The target is a helix-hairpin-helix DNA-binding motif class 1 domain-containing protein from an unclassified member of candidate division Zixibacteria.

Target sequence, possibly one domain of the protein: MSNSQNENRSQDPEFRTSSIHQNPRKKKIDLNSASASELQLLPQIGPALSQRIIDYRKTKGKFQKIEDLMKVSGIGPKTFEKIKDLIIVK

Starting nanobody (VHH), numbered sequentially along the chain: EVQLAESGGGLVEPGGSLRLSCAASGRTDNIKLMGWGRQAPGKQRELVATIFSDGDTYYVDSVKGRFTISRDNAKNTVYLQMNSLKPEDTAVYYCNAIRLINEEWIEHSWGQGTQVTVSS

Predicted starting complex, target first:
């Protein structure tokens, strides 16, 4: 995700303060389609790691399973264990 | 759905302390984590501190050593002890919780927010 997000329009996925704001159900974060901003919603995944995830899928191809995330430099088993329940592949 | 109720914000001088509380009620089964985010005027909301169901914690670098997240095991209540506060900590602080639903879905809930203002 880039800085092109405008005016607080949806740091919480484009929400309004209406009934949509009060709908907390979200899909898990898809490693193959998530933006850098979406990846940074994961605990322990900051700007540098989010960009490495994007660079990995761009250069090595799509993730085939969530465990492939550990092939990204800086993401080890401890970090993976904390976030594995929050992510999905396709 | 999880309902989240924050309290404890206020106005404090630089170097001071505040303790925020967040009580979870409603559907509290399968909570994976609770935590705090904050949003300063004109900035994006950022995660600040997280406590996982196994008790592990995570902090962003800007608050490490000054903020402590903790949980009352009996109450689904988390606390954020904020010490050595700086003007740059001024923000609305939001409690959040993630509850696991199934293999595709989570419930990611935020509270209404509590204002913390650090100024001389």
């Amino acid at each position: 995700m880039s800085n092109s997000q405008n005016e607080n329009r949806s740091q919480d996925p484009e929400f309004r303060t209406s009934s949509i704001h009060q709908n907390p159900r979200k899909k898990k974060i898809d490693l193959n389609s998530a933006s850098a901003s979406e990846l940074q919603l994961l605990p322990q995944i900051g700007p540098a790691l989010s960009q490495r995830i994007i660079d990995y899928r761009k250069t090595k191809g799509k993730f085939q399973k969530i465990e492939d995330l550990m092939k990204v430099s800086g993401i080890g088993p401890k970090t993976f264990e904390k976030i594995k329940d929050l992510i999905i592949v396709k | 759905e999880v309902q989240l109720a924050e309290s404890g914000g206020g106005l404090v001088e630089p170097g001071g302390s505040l303790r925020l509380s967040c009580a979870a009620s409603g559907r509290t089964d399968n909570i994976k984590l609770m935590g705090w985010g904050r949003q300063a005027p004109g900035k994006q909301r950022e995660l600040v501190a997280t406590i996982f169901s196994d008790g592990d914690t995570y902090y962003v670098d800007s608050v490490k050593g000054r903020f402590t997240i903790s949980r009352d095991n009996a109450k689904n209540t988390v606390y954020l002890q904020m010490n050595s506060l700086k003007p740059e900590d001024t923000a609305v602080y939001y409690c959040n919780a993630i509850r696991l639903i199934n293999e595709e879905w989570i419930e990611h809930s935020w509270g209404q927010g509590t204002q913390v203002t650090v100024s001389s």

All structures and changes in binding described here are computational predictions, not experimental observations.

The first design combined K32Y in CDR1 with H108L in CDR3 and was predicted to bind more tightly than the starting nanobody. Lys32 had formed a salt bridge with target Asp85, whereas Tyr32 hydrogen-bonded to the backbone of target Lys82 and rested against Leu86. Leu108 kept the histidine's contacts with target Pro24 and Lys26 and also reached Leu41. Covering these two helical leucines plausibly helped, though the pose shifted and neither mutation was tested alone. Both were carried forward.

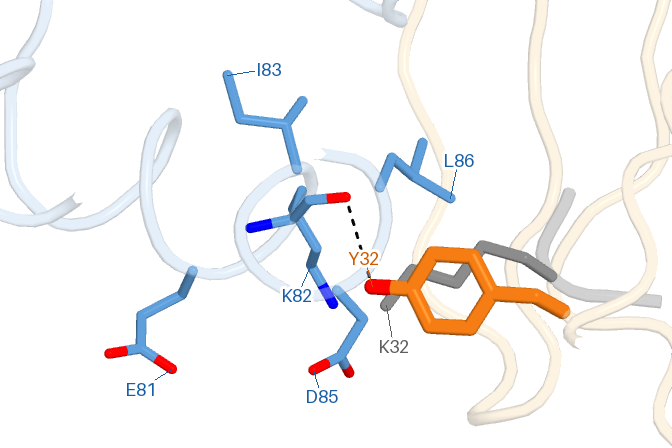
K32Y beside target Lys82, Asp85 and Leu86, with the old side chain in gray, the new one in orange and target residues in blue. These views use one predicted model apiece and draw its polar contacts as dashes; some don't hold up in repeat predictions, and the text doesn't count them.

Y32K with L100T in CDR3 gave a design predicted to bind more weakly than the best design so far. Lys32 recovered its salt bridge to target Asp85 at the cost of the tyrosine's contacts, and the shorter Thr100 only grazed Asp85, where leucine had packed. As the pose moved, binder Leu108 left target Leu41, while binder Leu47 and Thr50 met target Leu41 and Pro43, respectively. The restored charge pair apparently did not offset the losses.

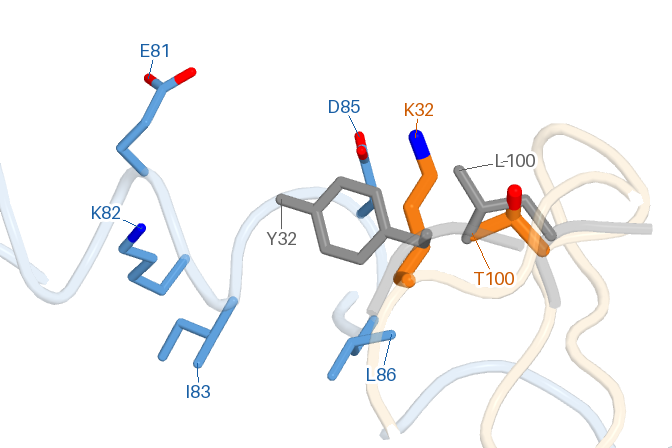
Y32K and L100T near target Lys82, Asp85 and Leu86.

With F52D in CDR2 and S109E at the end of CDR3, the nanobody was predicted to bind much more weakly. Phe52 had lain against target Pro43 and Lys82; aspartate paired with the lysine but gave up that packing. Position 109 hardly met target Pro24 in either form, and new CDR2 contacts with target Gln44 and Gly46 did not rescue the design. The lost nonpolar surface at 52 was the likelier cause.

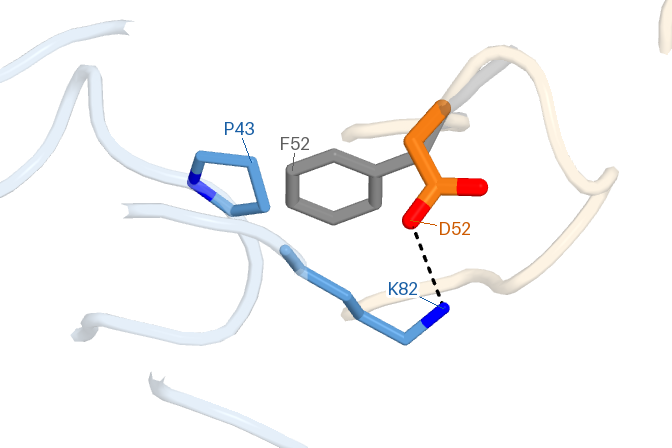
F52D with target Pro43 and Lys82, the old binder laid onto the new pose.

W105D, alone in CDR3, was predicted to bind much more tightly than the best design so far. Trp105 had packed along Arg25, Lys26 and Lys27 in a strongly basic target loop, and Asp105 instead formed a salt bridge with Lys27. A small acidic side chain probably suited this run of positive charges better than a large aromatic ring did. The mutation was kept.

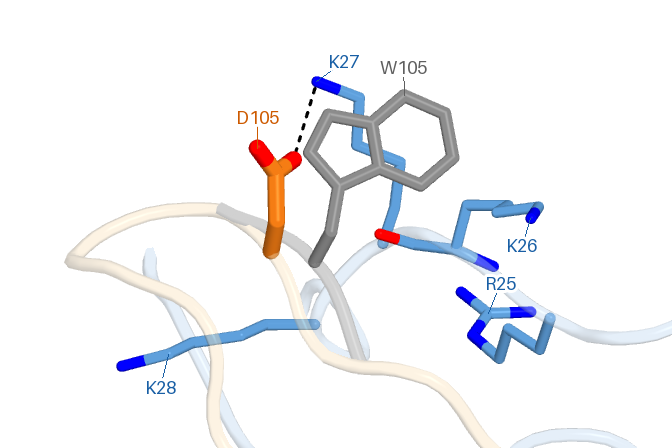
W105D beside target Arg25, Lys26, Lys27 and Lys28.

Next came L100I, which was predicted to bind more weakly. The side chain's packing moved from target Asp85 to Leu86. Isoleucine is as large and about as hydrophobic as leucine but branches closer to the backbone, so the loss suggested that shape mattered here. Leu100 stayed.

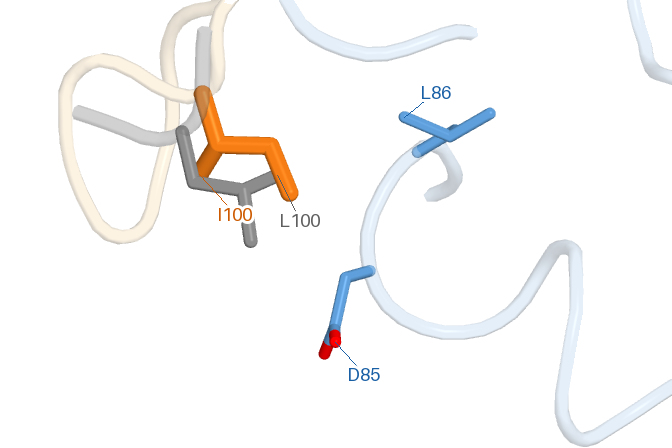
L100I next to target Asp85 and Leu86.

A design carrying Y32F, Y58W in CDR2, N102S in CDR3 and L108H was predicted to bind much more weakly. Without a hydroxyl, Phe32 still touched target Leu86 but lost both the hydrogen bond and the packing with Lys82. In a shifted pose, His108 lost target Leu41, and its backbone bonded to Pro24 rather than Arg25, the partner of Leu108 by this stage. Trp58 added target Pro43 to the existing Gln44 contact, and position 102 remained at the fringe of target Lys28. The losses at 32 and 108 were the most plausible explanation.

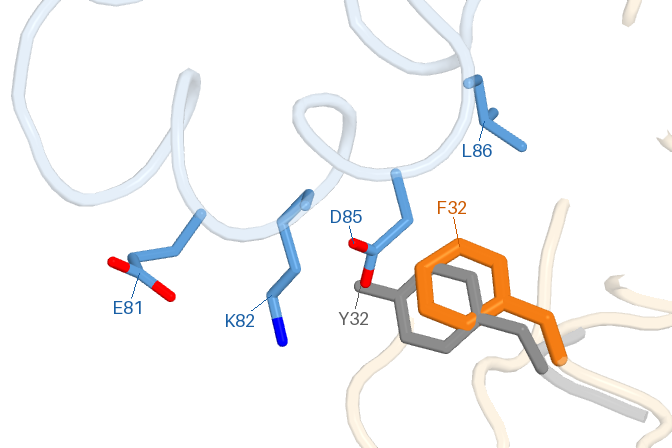
Y32F near target Lys82, Asp85 and Leu86.

The CDR3 pair I98R and L108F was predicted to bind much more weakly than the best design so far. Ile98 and Leu108 had covered target Leu86 and Leu41, respectively. The model could not place the variant reliably, so its contacts were unknown, but a charged arginine against a leucine would be expected to fit poorly.

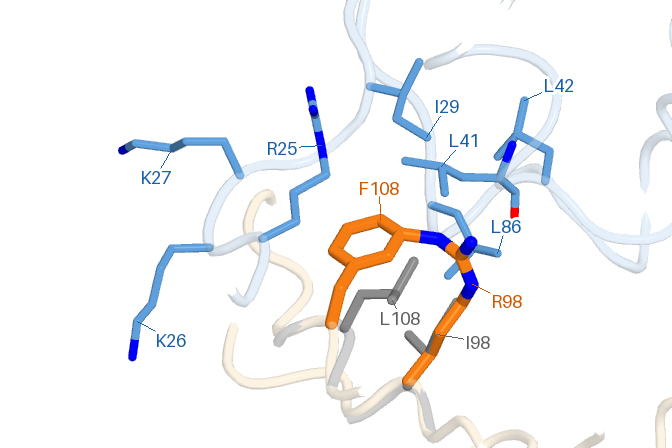
L108F and I98R near target Leu41 and Leu86, the variant laid onto the earlier design's pose.

Y58F, L100Y, E104Q and E107Y together yielded a nanobody predicted to bind far more weakly. Tyr58 had packed on target Gln44 and Leu100 on Asp85. Glu104 had touched target Ile88 and shared a backbone hydrogen bond with Lys28, while Glu107 skimmed Arg25 and Lys26. No dependable pose emerged. Removing two acids near the basic loop may have hurt, as may the added bulk at 100.

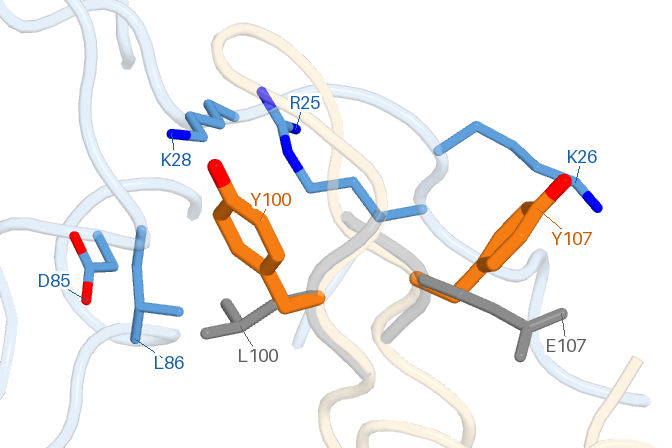
E107Y and L100Y near target Arg25, Lys26 and Asp85, the variant laid onto the earlier design's pose.

Another design combined S53D and Y58W in CDR2 with N102S and E103K in CDR3, and it was predicted to bind more tightly. Position 53 had no lasting target contact before or after, Trp58 packed on target Gln44 as tyrosine had, and position 102 still only brushed target Lys28. Lys103 kept the hydrogen bond to Lys28 through its backbone, which can tolerate a change of side chain. Binder Thr50 gained packing on target Pro43, but the contacts otherwise did little to explain the gain. All four mutations entered the best design so far.

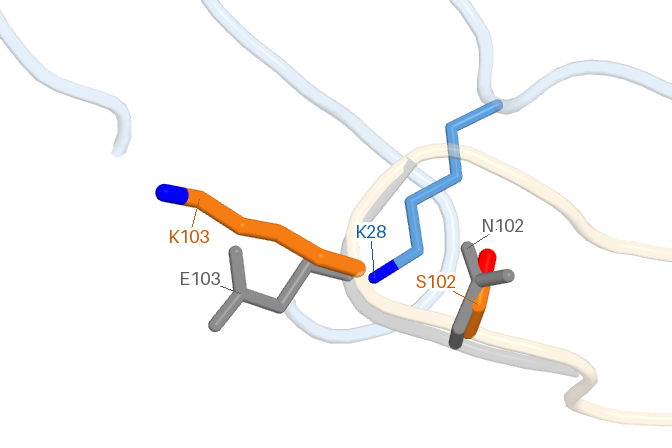
E103K and N102S beside target Lys28.

After L100A and I106H, the nanobody was predicted to bind much more weakly. Leu100 had packed on target Asp85, and Ile106 had lain against target Lys27 and Lys28 while hydrogen-bonding to Lys26, backbone to backbone. The variant's placement was uncertain. Alanine offers little reach, and histidine may have been a poor substitute for an aliphatic group against the lysines' hydrocarbon stems.

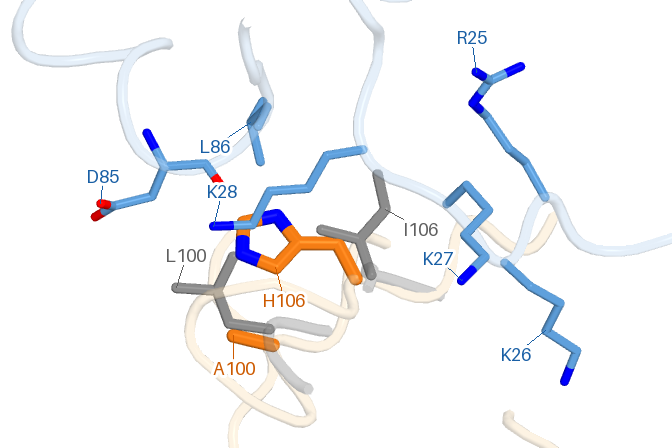
I106H and L100A near target Lys26, Lys27, Lys28 and Asp85, the variant laid onto the earlier design's pose.

D54I in CDR2 was paired with E107D, and the result was predicted to bind much more weakly. Ile54 lost the salt bridge to target Lys82 and found no stable contact in its place. Asp107 retained the salt bridge that Glu107 by now made with target Lys26, but the shorter residue no longer packed on Pro24. Binder Glu1 also left target Pro24, and binder Tyr32 stopped packing on Lys82, so the cost may have been spread over both sites.

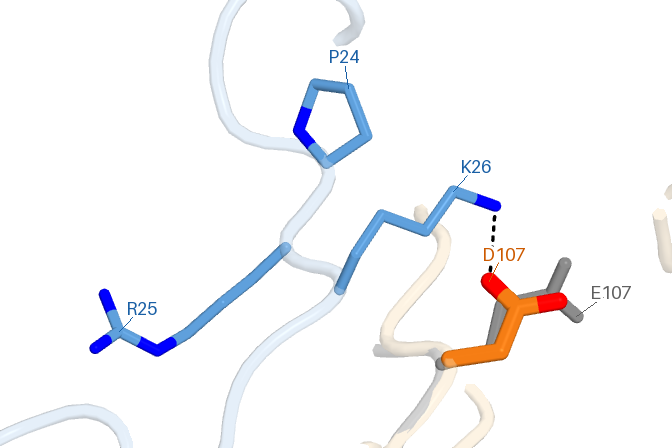
E107D beside target Pro24, Arg25 and Lys26.

The design with T50I in CDR2 and L100M was predicted to bind far more weakly than the best design so far. Ile50 still packed on target Pro43, and Met100 reached both target Asp85 and Leu86. Elsewhere, binder Glu104 traded packing on target Ile88 for a salt bridge with Lys27, and binder Ile106 gained packing on target Lys26. Binder Glu1 lost its salt bridge with Lys26, and Tyr32 its packing on target Lys82. These mixed changes did not clearly account for so large a drop.

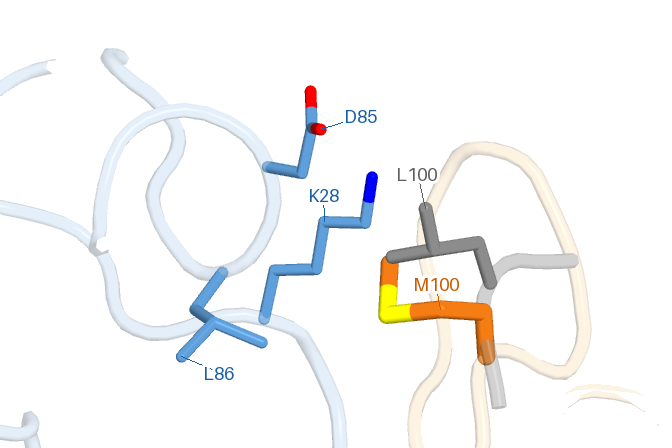
L100M with target Lys28, Asp85 and Leu86.

W58T plus I106Y was predicted to bind much more weakly. The mutations replaced the ring that packed on target Gln44 and the isoleucine lying against target Lys27 and Lys28. With no trustworthy pose, the cause was unclear, although threonine covers less surface and tyrosine might have crowded the backbone pairing with the target loop.

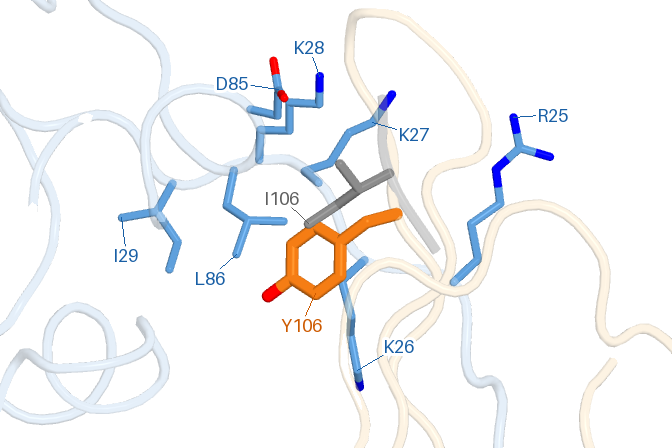
I106Y near target Lys26, Lys27, Lys28 and Leu86.

On its own, L108F was predicted to bind more weakly than the best design so far. Phe108 kept the backbone hydrogen bond to target Arg25 and extended its packing from Leu41 to Arg25, Ile29 and Leu86. The pose shifted, bringing some new contacts, but binder Tyr32 lost packing on target Lys82, Thr50 left target Pro43, and Glu104 lost its backbone bond to target Lys28. The larger ring seemed to gain local contact at the expense of the wider fit.

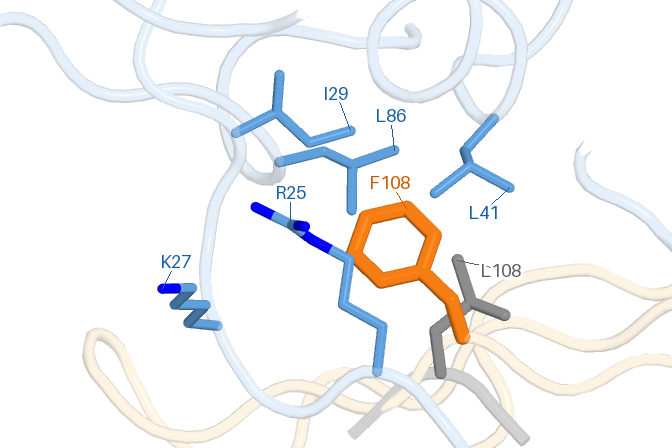
L108F among target Arg25, Ile29, Leu41 and Leu86.

Combining F52Y, D56F, E104F and L108N produced a design predicted to bind much more weakly. Phe52 had packed on target Pro43 and Lys82, with Asp56 of CDR2 forming a salt bridge to that lysine. Glu104 had met target Lys28 and Ile88, and Leu108 had covered target Leu41. The pose was unresolved, but losing two acids and putting a polar amide opposite Leu41 were plausible liabilities.

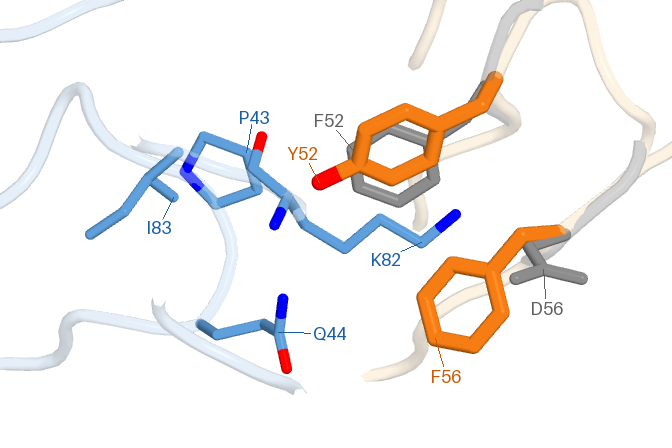
F52Y and D56F near target Pro43 and Lys82, the variant laid onto the earlier design's pose.

When F52N, L100I, D105K and E107R were introduced together, the nanobody was predicted to bind far more weakly. Asp105 and Glu107 had formed salt bridges with target Lys27 and Lys26, so reversing both charges probably caused repulsion. The design also replaced the side chains packing on target Pro43, Lys82 and Asp85, and no reliable pose was available to separate these effects.

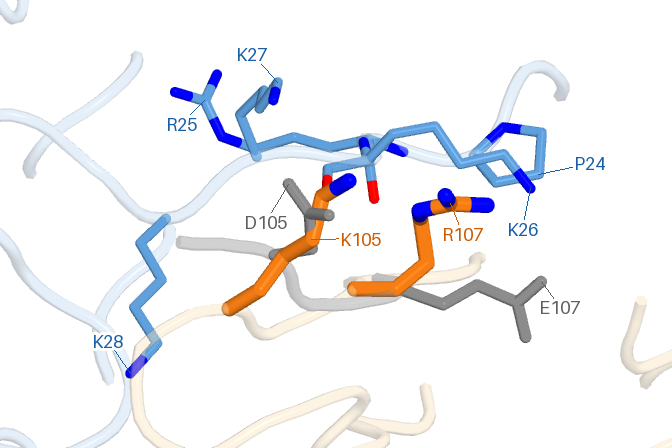
D105K and E107R near target Lys26 and Lys27, the variant laid onto the earlier design's pose.

I98M with I106D was predicted to bind much more weakly. Ile98 had rested on target Leu86, and Ile106 on target Lys27 and Lys28; the variant could not be positioned with confidence. An acid near lysines might look attractive, but position 106 may have needed nonpolar packing more than charge. The methionine could also have contributed.

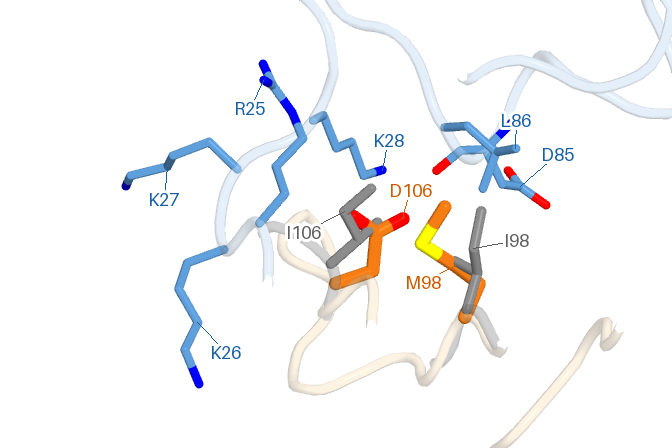
I106D and I98M near target Lys27, Lys28 and Leu86, the variant laid onto the earlier design's pose.

A design with F52L, D54G, K103L and L108V was predicted to bind much more weakly. Leu52 preserved packing on target Pro43 and Lys82, and Leu103 kept its backbone bond to target Lys28. However, Gly54 lost the salt bridge to Lys82, and Val108 touched target Leu41 without bonding to Arg25. In the shifted pose, binder Glu1 and Thr50 lost their contacts, while Glu104 gained a salt bridge to target Lys27. The missing polar links at 54 and 108 may have contributed to the decline.

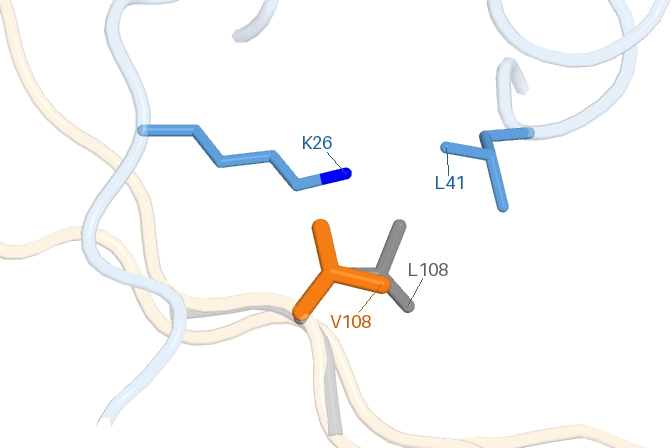
L108V with target Lys26 and Leu41, the old binder laid onto the new pose.

W58D, K103G, D105N and L108F gave a design predicted to bind far more weakly than the best design so far. Asp58 still touched target Gln44, and Gly103 retained the backbone bond to target Lys28. Neutral Asn105 lost the salt bridge to target Lys27, consistent with charge mattering more than small size there. Phe108 again spread onto target Arg25 and Ile29 as the pose moved. Binder Ile106 reached target Leu86, but Glu1 and Glu107 lost their salt bridges to target Lys26, and Thr50 left target Pro43.

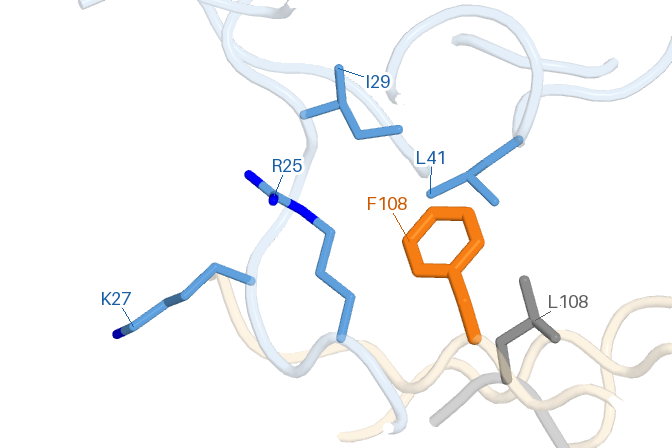
L108F among target Arg25, Lys27, Ile29 and Leu41.

The best design overall carried K32Y, S53D, Y58W, N102S, E103K, W105D and H108L. It had a confidently modelled interface and was predicted to bind much more tightly than the starting nanobody.

Final sequence: EVQLAESGGGLVEPGGSLRLSCAASGRTDNIYLMGWGRQAPGKQRELVATIFDDGDTWYVDSVKGRFTISRDNAKNTVYLQMNSLKPEDTAVYYCNAIRLISKEDIELSWGQGTQVTVSS

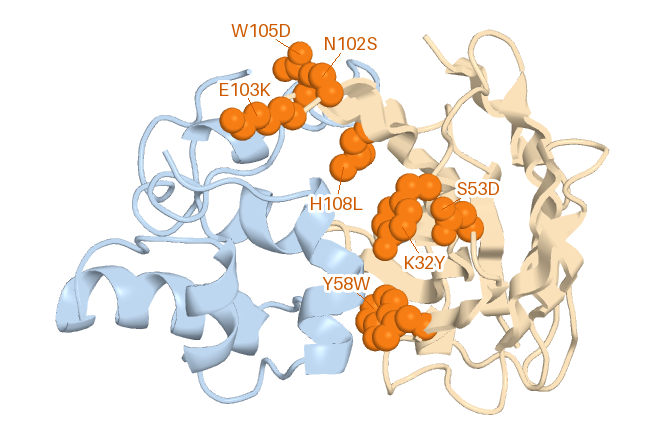
The final complex, with the target in pale blue, the binder in pale orange and side chains that differ from the start as orange spheres.

The predictions favored a CDR3 that ran along the target's basic loop, with the backbones of binder residues 103, 104, 106 and 108 hydrogen-bonding to Arg25, Lys26 and Lys28. Asp105 opposite target Lys27 was the only gain isolated to one mutation, and binder Glu107 and Glu1 supplied further negative charge at Lys26. Acids were not favored everywhere, since the best design held lysine at 103 and isoleucine at 106.

At the target's helices, the predictions favored medium-sized aliphatic side chains: binder Leu108 and framework Leu47 on Leu41, Ile98 on Leu86, and Leu100 against Asp85. Binder Tyr32 offered both a ring for packing and a hydroxyl for the backbone of target Lys82. That lysine was also met by Asp54, Asp56 and Phe52 of CDR2. Phe52 joined binder Leu33 and Thr50 on target Pro43, and an aromatic residue at 58 covered target Gln44.

The clearest changes to avoid were isoleucine at 100 and phenylalanine at 108, each predicted to weaken binding by itself. Designs that removed the acids at 54, 56, 104, 105 or 107, or replaced Phe52, Ile98 or Ile106, also fared poorly, though always with other mutations present. Across these predictions, extra local contact was not enough when it came with a poorer fit elsewhere.